Researcher: The target is a GIY-YIG domain-containing protein: MNYTYILRCRDGSLYTGWTNNLEKRLACHNEGKGAKYTRARRPVELAYYETFQTKEEAMRREWEIKRMTRAGKILLIEKQWKSGKK

The starting antibody Fv, numbered sequentially along each chain, is: VH: QITLKESGPTLVKPTQTLTLTCSFSGFSVSSDDVVVGWIRQPPGKALEWLALILKDKFKVHTTSLKTRLTISKDTSKNQVVLTMTNMDPVDTATYYCARARFVEDSSSWTFLIWGQGTTVTVSS VL: ELVLTQPPSVSAAPGQKVTISCSGSSSMTDDYLISWYQQLPGTAPKLLIYDYDDRPSGIPDRFSGSKSGTSATLGITGLQTGDEADYYCGTMDTRLGGAVFGGGTELTVL

Co-folded model of the target and the binder:
């Protein structure tokens, strides 16, 4: 499985990425081995994710989400939280 | 050794379609972590990115040339193919293919390995 | 639209230090990653620096990169005549739908 995700950083900023392993990637970000953006803004937490069969789909969705405003990303997070996604 | 080599015509007439190929040695273009892009440079001018491809459903083209560009992978020949329609003298340039450095969870890629370039002149 | 701005030229004597700036337009945010490329006369570009300050294998440490906000700087110490080249900054960002290069900086040694 492949994932597109949003992290909430310590300063409240939002980071969008993709991975084939959410748990491992979240640990990498919090260990300072992730992206340069999140390294300075630890700890980070998983705020949103979507699942895909292919890397191509997850990467395309990452591109789409990165173009959204902060308000748009917050709407995605709130919708998923209200749906009870675990 | 990983190498890329551009090939195609050196002279093209205005309105014709240019087809360029990028051939690879030392890796498979079919790998799901291989991103290849095309960049051109008119004589004495700056680099201009044209397009990139990971797979058929993940391609990006520079906006100004989107309607003129087609990019594809030919996995049977281990090649990437760029087609540019309706060539004009202003498209005279050296054309490079390059493999981008791939990183997990980052869509910000850099062009790590470049071909030598092929010069295309568009003239009557 | 993202625009990367570089000075058109810089010069310094052999053995000196030079810096080349790369400034993003107002649409650039601090999560963009800037790379630097060297193009020696008559050759293909070569990656010098990626992700602001990382050097690929084989690039000597007299080439360095740094970041301040949305601006990047390439530093070259111990200038050699073989460093005469064009230098380009670039970024590949999915938010803008592709790659952007700066206009290039011509470095003249002496």
């Amino acid at each position: 499985m492949n994932y597109t995700y949003i992290l909430r950083c310590r300063d409240g900023s939002l980071y969008t990425g993709w991975t084939n392993n959410l748990e491992k990637r979240l640990a990498c970000h919090n260990e300072g081995k992730g992206a340069k953006y999140t390294r300075a803004r630890r700890p980070v937490e998983l705020a949103y994710y979507e699942t895909f069969q292919t890397k191509e789909e997850a990467m395309r969705r990452e591109w789409e989400i990165k173009r959204m405003t902060r308000a748009g990303k917050i709407l995605l997070i709130e919708k998923q939280w209200k749906s009870g996604k675990k | 050794q990983i190498t890329l080599k551009e090939s195609g015509p050196t002279l093209v007439k205005p309105t014709q379609t240019l087809t360029l190929t990028c051939s690879f040695s030392g890796f498979s273009v079919s790998s799901d972590d291989v991103v290849v892009g095309w960049i051109r440079q008119p004589p004495g001018k700056a680099l201009e990115w044209l397009a990139l491809i990971l797979k058929d459903k993940f391609k990006v083209h520079t906006t100004s040339l989107k309607t003129r560009l087609t990019i594809s992978k030919d996995t049977s020949k281990n090649q990437v193919v760029l087609t540019m329609t309706n060539m004009d003298p202003v498209d005279t340039a050296t054309y490079y293919c390059a493999r981008a450095r791939f990183v997990e969870d980052s869509s910000s890629w850099t062009f790590l390995i470049w071909g030598q370039g092929t010069t295309v002149t568009v003239s009557s | 639209e993202l625009v990367l701005t570089q000075p058109p030229s810089v010069s310094a004597a052999p053995g000196q230090k030079v810096t080349i700036s790369c400034s993003g337009s107002s649409s650039m945010t601090d999560d963009y990653l800037i790379s630097w490329y060297q193009q020696l006369p008559g050759t293909a570009p070569k990656l010098l620096i990626y992700d602001y300050d990382d050097r690929p294998s084989g690039i000597p440490d007299r080439f360095s990169g740094s970041k301040s906000g949305t601006s990047a700087t390439l530093g070259i110490t111990g200038l050699q005549t073989g460093d005469e080249a064009d230098y380009y900054c670039g970024t590949m960002d999915t938010r803008l739908g592709g790659a952007v290069f700066g206009g290039g900086t011509e470095l003249t040694v002496l």

Modeller: All structures and binding effects here are computed, not measured.

Researcher: How does heavy Asp56Pro/Phe102Glu fare?

Modeller: Asp56 has no stable target contact, while Phe102 in CDR-H3 rests against target Trp18 and Met59. The candidate ranks worse than the start, which remains the incumbent. No reliable bound structure emerges. Proline may distort CDR-H2, and losing the ring may cost packing, but the effects cannot be separated.

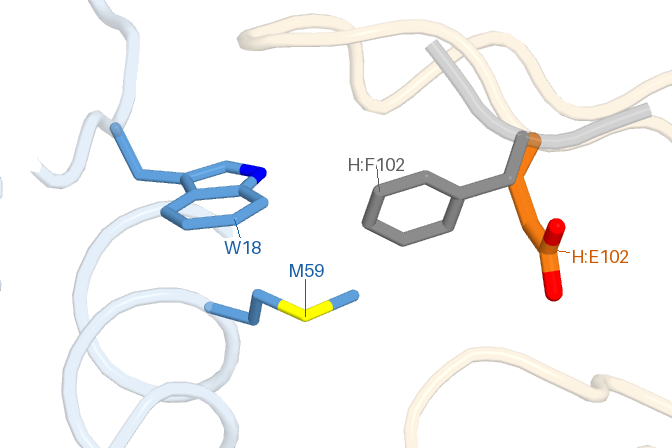
Heavy Phe102Glu beside target Trp18 and Met59, with the old side chain gray, the new one orange and target residues blue. Dashes in these pictures mark polar contacts in a single prediction; the text follows the consensus of the predictions, so the two can differ.

Researcher: What about heavy Leu54Phe/Phe58Gln in CDR-H2?

Modeller: Both original residues touch target Met59, and Phe58 also covers Arg60 and Trp63 on that helix. The pair is expected to hurt. Its placement is uncertain, but polar glutamine plausibly covers this largely nonpolar patch less well, and a ring at heavy 54 may crowd it.

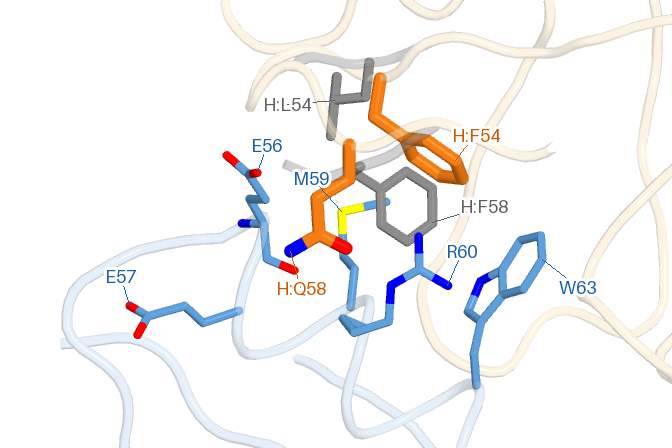
Heavy Leu54Phe/Phe58Gln laid onto the incumbent's pose, near target Glu56, Met59, Arg60 and Trp63.

Researcher: And light Asp31Gly/Gly98Val?

Modeller: Asp31 lies against target Tyr37, and Gly98 grazes target Trp63. This ranks worse. Neither replacement holds a contact, and the salt bridge from light Asp30 to target Arg41 disappears. Glycine removes the side chain that meets Tyr37 and may also loosen CDR-L1.

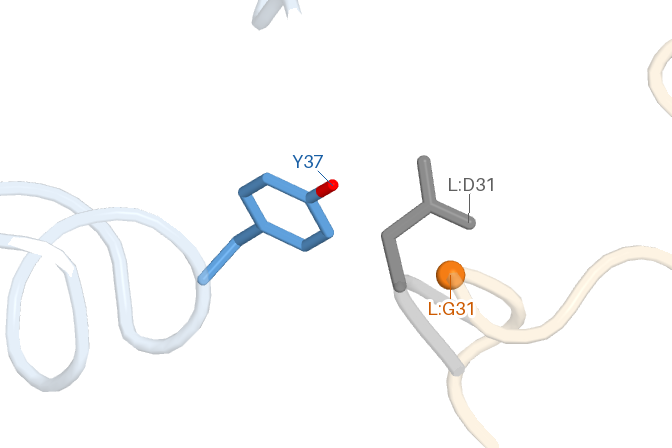
Light Asp31Gly next to target Tyr37.

Researcher: What happens with heavy Trp109Phe and light Met92Phe?

Modeller: Trp109 contacts target Met59 and Trp63, whereas Met92 in CDR-L3 has no regular partner. The candidate ranks better and becomes the incumbent. Heavy Phe109 keeps Met59, light Phe92 takes over Trp63, and light Thr94 gains hydrogen bonds to Trp63 and contact with target Arg67. Two smaller rings may fit this helix better than one bulky indole, though neither swap is tested alone.

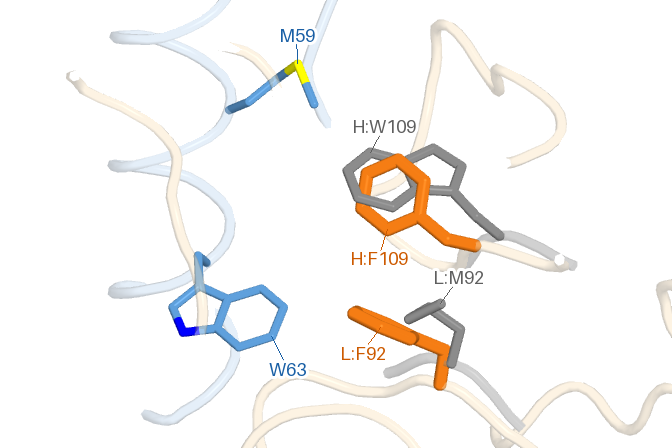
Heavy Trp109Phe and light Met92Phe with target Met59 and Trp63.

Researcher: On that background, what does heavy Leu54Ile/Glu104Ala do?

Modeller: Here Leu54 meets target Glu56 and Met59, and Glu104 leans on target Trp18. The result ranks far worse, with no dependable binding geometry. Isoleucine branches closer to the backbone and may fit poorly, while alanine may be too short to reach Trp18.

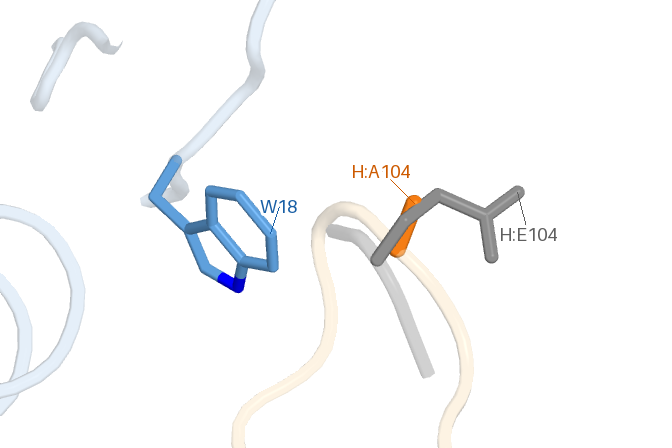
Heavy Glu104Ala beside target Trp18.

Researcher: How about heavy Phe102Asp with light Gly98Lys?

Modeller: Phe102 sits against target Trp18, Lys55 and Met59, and Gly98 only brushes target Trp63. Together the swaps are expected to help, and both carry forward. Neither new residue has a lasting target contact. Elsewhere, heavy Lys55 gains a salt bridge to target Glu56 and heavy Ser107 engages target Met59 and Trp63, while heavy Asp32 loses its bridge to target Lys55. These mixed changes do not clearly explain the gain.

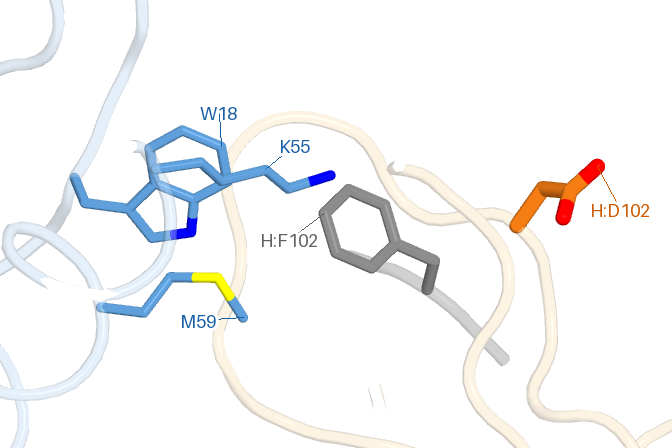
Heavy Phe102Asp with target Trp18, Lys55 and Met59.

Researcher: What comes of heavy Ser107Arg with light Asp53Asn?

Modeller: Ser107 nestles against target Met59 and Trp63 and hydrogen-bonds to Glu62, while Asp53 forms a salt bridge with target Lys36. This candidate ranks far worse. The arginine ends up near target Lys66, and the asparagine holds Lys36 by a hydrogen bond only. Extra bulk, repulsion between positive charges and the lost ion pair could all contribute.

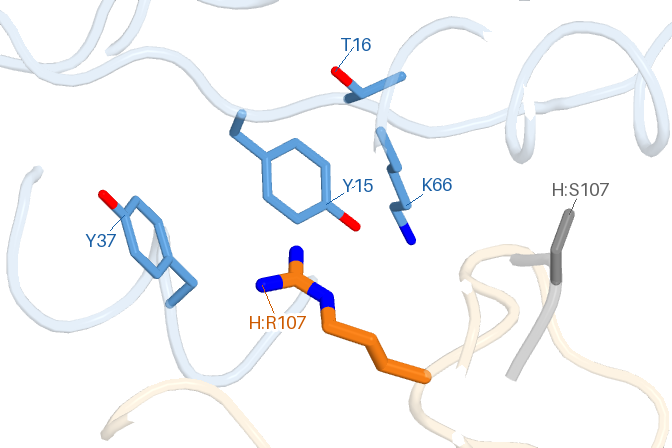
Heavy Ser107Arg near target Tyr15, Thr16, Tyr37 and Lys66, with the old binder laid onto the new pose.

Researcher: And heavy Lys57Glu/Asp105Asn?

Modeller: Lys57 skims target Glu56 and Arg60, and Asp105 lies against target Arg25. These swaps are expected to hurt. Heavy Glu57 makes a backbone hydrogen bond to Arg60, while Asn105 leaves Arg25 for target Trp18, Thr19 and Asn20, hydrogen-bonding to the latter two. Heavy Leu54 loses target Met59. The new bonds may not make up for that packing and for the negative charge removed from beside Arg25.

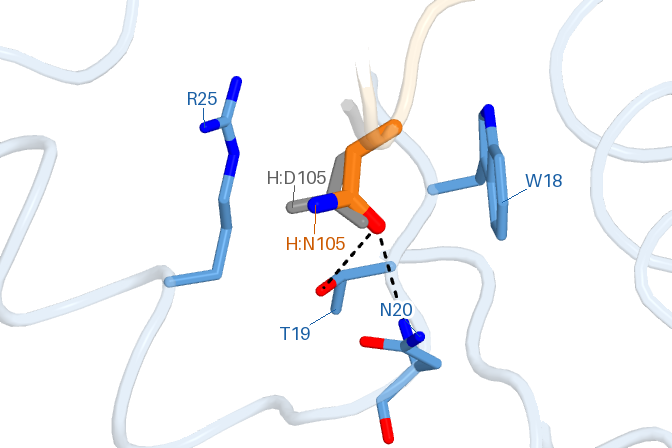
Heavy Asp105Asn among target Trp18, Thr19, Asn20 and Arg25.

Researcher: Where does heavy Phe58Leu with light Thr94Gln land?

Modeller: Phe58 spans target Glu56, Met59, Arg60 and Trp63, while Thr94 now only just reaches target Trp63 and Lys66. The pair ranks worse than the incumbent. Yet leucine keeps the same neighbours, and glutamine adds hydrogen bonds to target Glu62 and Lys66. The salt bridge from heavy Lys55 to target Glu56 is lost, and leucine may cover the helix less fully than a flat ring.

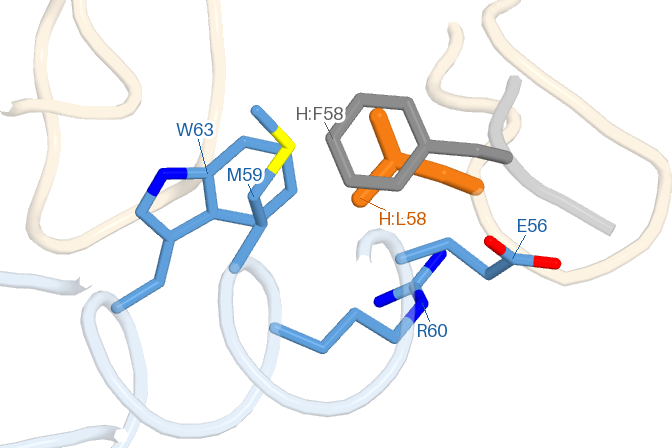
Heavy Phe58Leu against target Glu56, Met59, Arg60 and Trp63.

Researcher: What about heavy Phe109Val with light Thr94Ser?

Modeller: Phe109 presses on target Met59, and Thr94 is at the fringe of target Trp63 and Lys66. The combination is expected to hurt badly. Serine stays just as marginal, but valine has no stable contact, and heavy Asp32 and Lys59 lose backbone hydrogen bonds to the target. A gap beside Met59 is a likely cause.

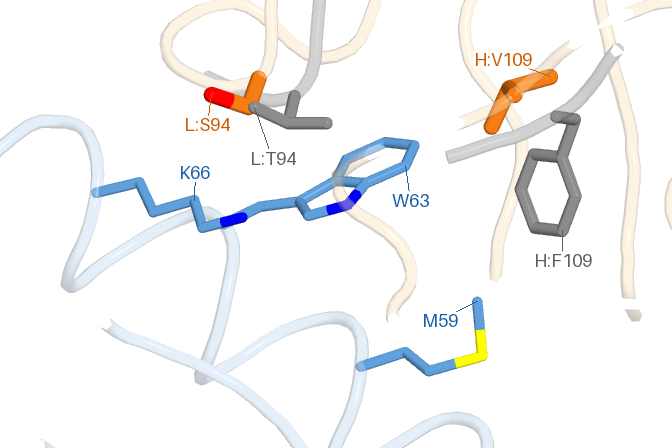
Heavy Phe109Val and light Thr94Ser with target Met59, Trp63 and Lys66.

Researcher: How does heavy Asp32Glu/Lys55Tyr compare?

Modeller: Heavy Asp32 makes a backbone hydrogen bond to target Lys55, and heavy Lys55 pairs its charge with target Glu56. The candidate ranks far worse. Glu32 disengages, and Tyr55 touches Glu56 but cannot form a salt bridge. Heavy Ser107 also loses contacts with target Met59 and Trp63. Both length and charge seem to matter at this end of the helix.

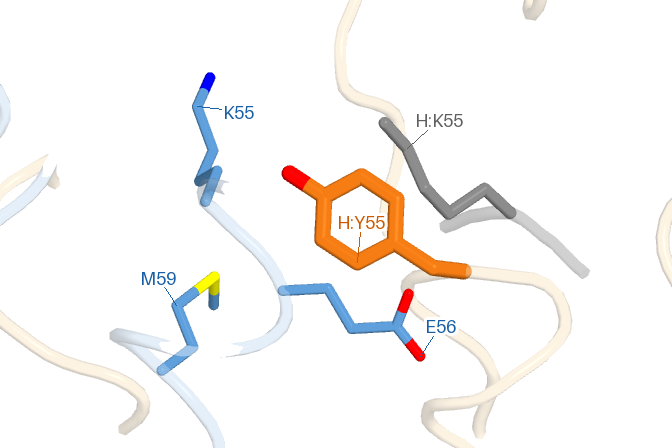
Heavy Lys55Tyr near target Lys55, Glu56 and Met59.

Researcher: And heavy Val60Ser/Asp102Phe?

Modeller: Val60 touches target Trp63, while Asp102 has no settled partner. This ranks better and is the new incumbent. Ser60 keeps the Trp63 contact, and the starting phenylalanine returns to target Trp18, Lys55 and Met59. Heavy Ser107 adds a hydrogen bond to the Met59 backbone, although heavy Lys55 loses its salt bridge. Refilling the nonpolar patch probably helps, so the earlier gain may owe more to light Gly98Lys than to the aspartate, but no candidate isolates either.

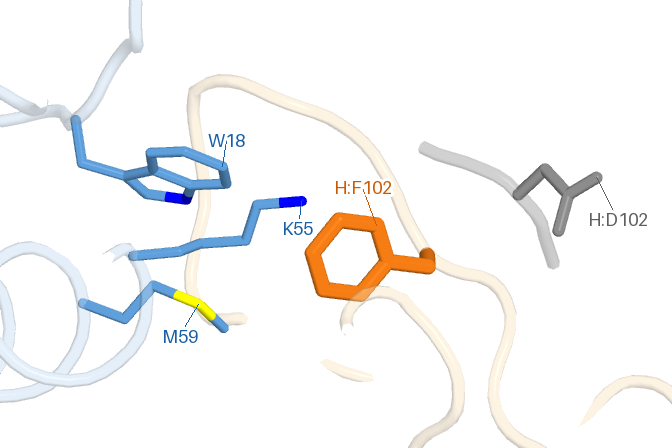
Heavy Asp102Phe with target Trp18, Lys55 and Met59.

Researcher: What does heavy Phe58Arg/Asp105Met do?

Modeller: Phe58 lies along the target helix from Glu56 to Trp63, and Asp105 hydrogen-bonds to target Tyr15 while touching Arg25. The swaps are expected to hurt greatly, and the complex cannot be modelled with confidence. Arginine could be repelled by target Arg60, and methionine lacks the carboxylate that seems to suit Tyr15 and Arg25.

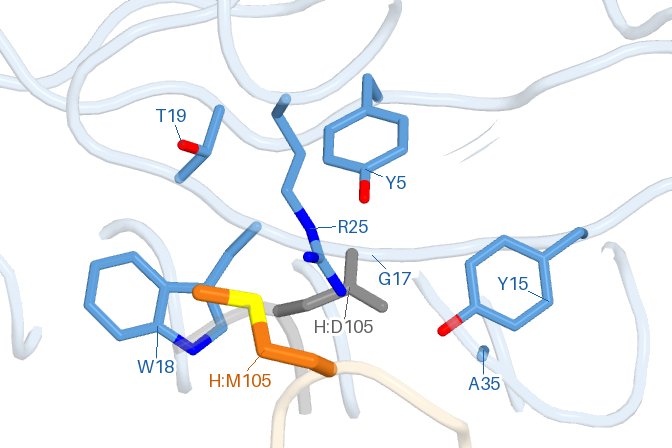
Heavy Asp105Met among target Tyr5, Tyr15, Trp18 and Arg25.

Researcher: How about heavy Ser107Arg with light Phe92Leu?

Modeller: Ser107 has hydrogen bonds with target Met59, Glu62 and Trp63, and Phe92 rests on Trp63. This ranks far worse, without a trustworthy pose. Both candidates carrying heavy Arg107 fall well behind, which suggests the site needs a small residue, though losing the light chain's ring may add to the cost.

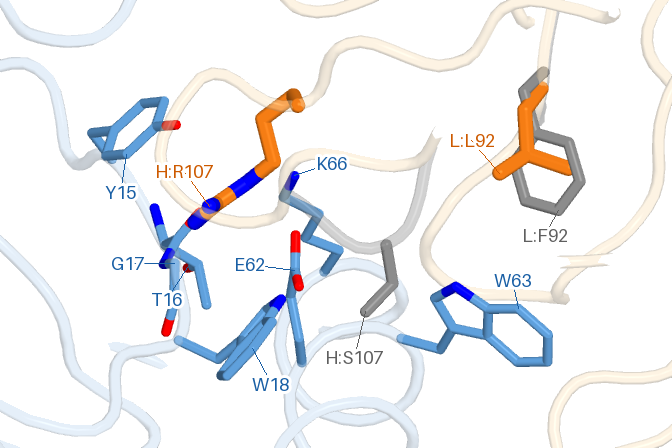
Heavy Ser107Arg and light Phe92Leu laid onto the incumbent's pose, near target Tyr15, Trp18, Glu62, Trp63 and Lys66.

Researcher: And heavy Phe58Met/Asp105Asn?

Modeller: Phe58 covers the patch around target Met59 and Trp63, and Asp105 meets target Tyr15 and Arg25. The candidate ranks far worse. Its contacts are too uncertain to read, but it appears that flexible methionine is a poor substitute for the ring, or neutral asparagine for the acid, or both.

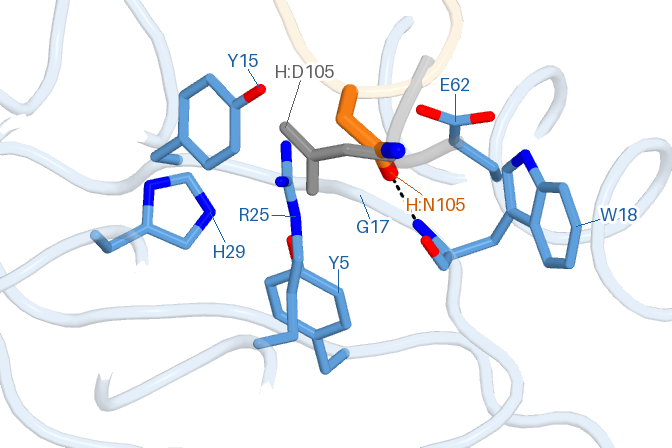
Heavy Asp105Asn with target Tyr5, Tyr15, Arg25 and His29.

Researcher: What happens with heavy Phe102Arg and light Gly97Asn?

Modeller: Phe102 contacts target Trp18, Lys55 and Met59, and Gly97 glances off target Trp63. The pair is expected to hurt substantially. Asparagine settles against Trp63. Arginine keeps Trp18 but gives up Met59 and brings positive charge near target Lys55, so repulsion may compound the lost packing.

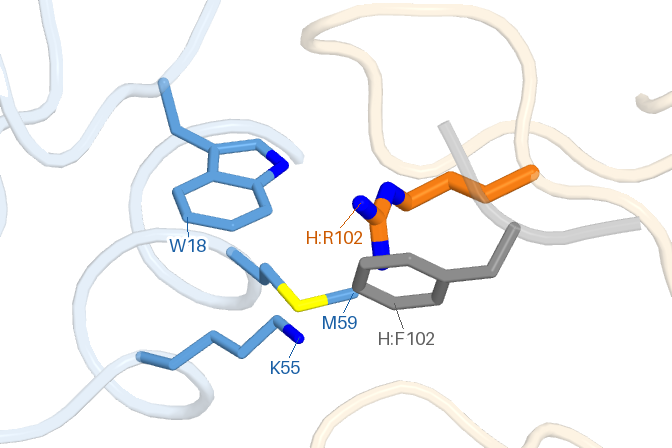
Heavy Phe102Arg beside target Trp18, Lys55 and Met59.

Researcher: How does light Asp51Asn/Gly97Val fare?

Modeller: Asp51 lies against target Lys36 and makes a backbone hydrogen bond to it, while Gly97 hardly reaches target Trp63. It ranks far worse. Asn51 keeps the contact but loses the bond. Val97 meets Trp63 as heavy Ser60 loses it, and heavy Phe58 and Lys59 let go of target Arg60. Removing an acid beside Lys36 may be costly, and a side chain at light 97 may displace CDR-H2.

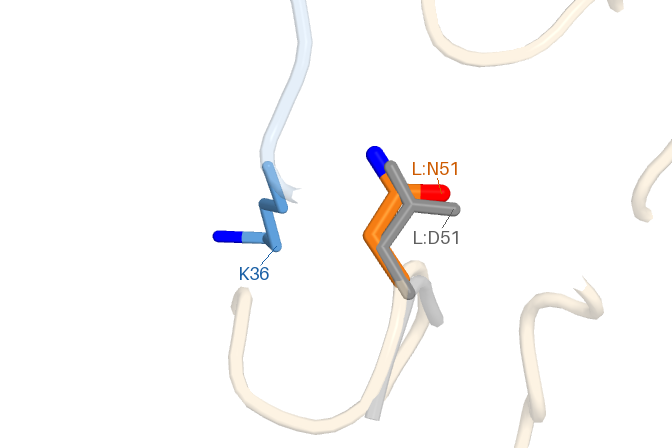
Light Asp51Asn next to target Lys36.

Researcher: Which design is best overall?

Modeller: The incumbent carrying heavy Val60Ser/Trp109Phe and light Met92Phe/Gly98Lys, which ranks far better than the start and has a confidently predicted interface: VH: QITLKESGPTLVKPTQTLTLTCSFSGFSVSSDDVVVGWIRQPPGKALEWLALILKDKFKSHTTSLKTRLTISKDTSKNQVVLTMTNMDPVDTATYYCARARFVEDSSSFTFLIWGQGTTVTVSS VL: ELVLTQPPSVSAAPGQKVTISCSGSSSMTDDYLISWYQQLPGTAPKLLIYDYDDRPSGIPDRFSGSKSGTSATLGITGLQTGDEADYYCGTFDTRLGKAVFGGGTELTVL

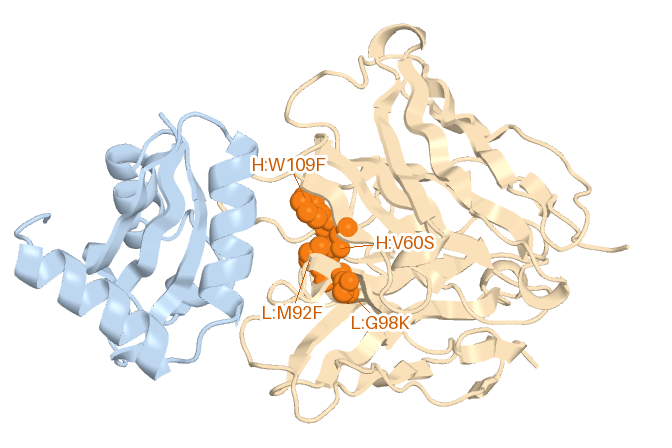
The whole final complex, with the target pale blue, the binder pale orange and side chains that differ from the start as orange spheres.

Researcher: What does this target want from a binder?

Modeller: The predictions favor aromatic cover around target Met59 and Trp63, from heavy Phe58, Phe102 and Phe109 and light Phe92, with Phe102 also reaching target Trp18. Among these rings, they favor a small hydrogen-bonding residue, heavy Ser107, by target Glu62.

Around that core, they favor acids facing the target's basic residues: heavy Asp32 at Lys55, heavy Asp105 at Arg25, light Asp30 at Arg41, and light Asp51, Asp53 and Asp54 at Lys36.

Because the swaps come in pairs, each position's share is an inference. Still, the predictions argue against arginine at heavy 102 or 107, removing the rings at heavy 58, heavy 109 or light 92, neutralizing heavy Asp105 or the acids by target Lys36, and enlarging light Gly97.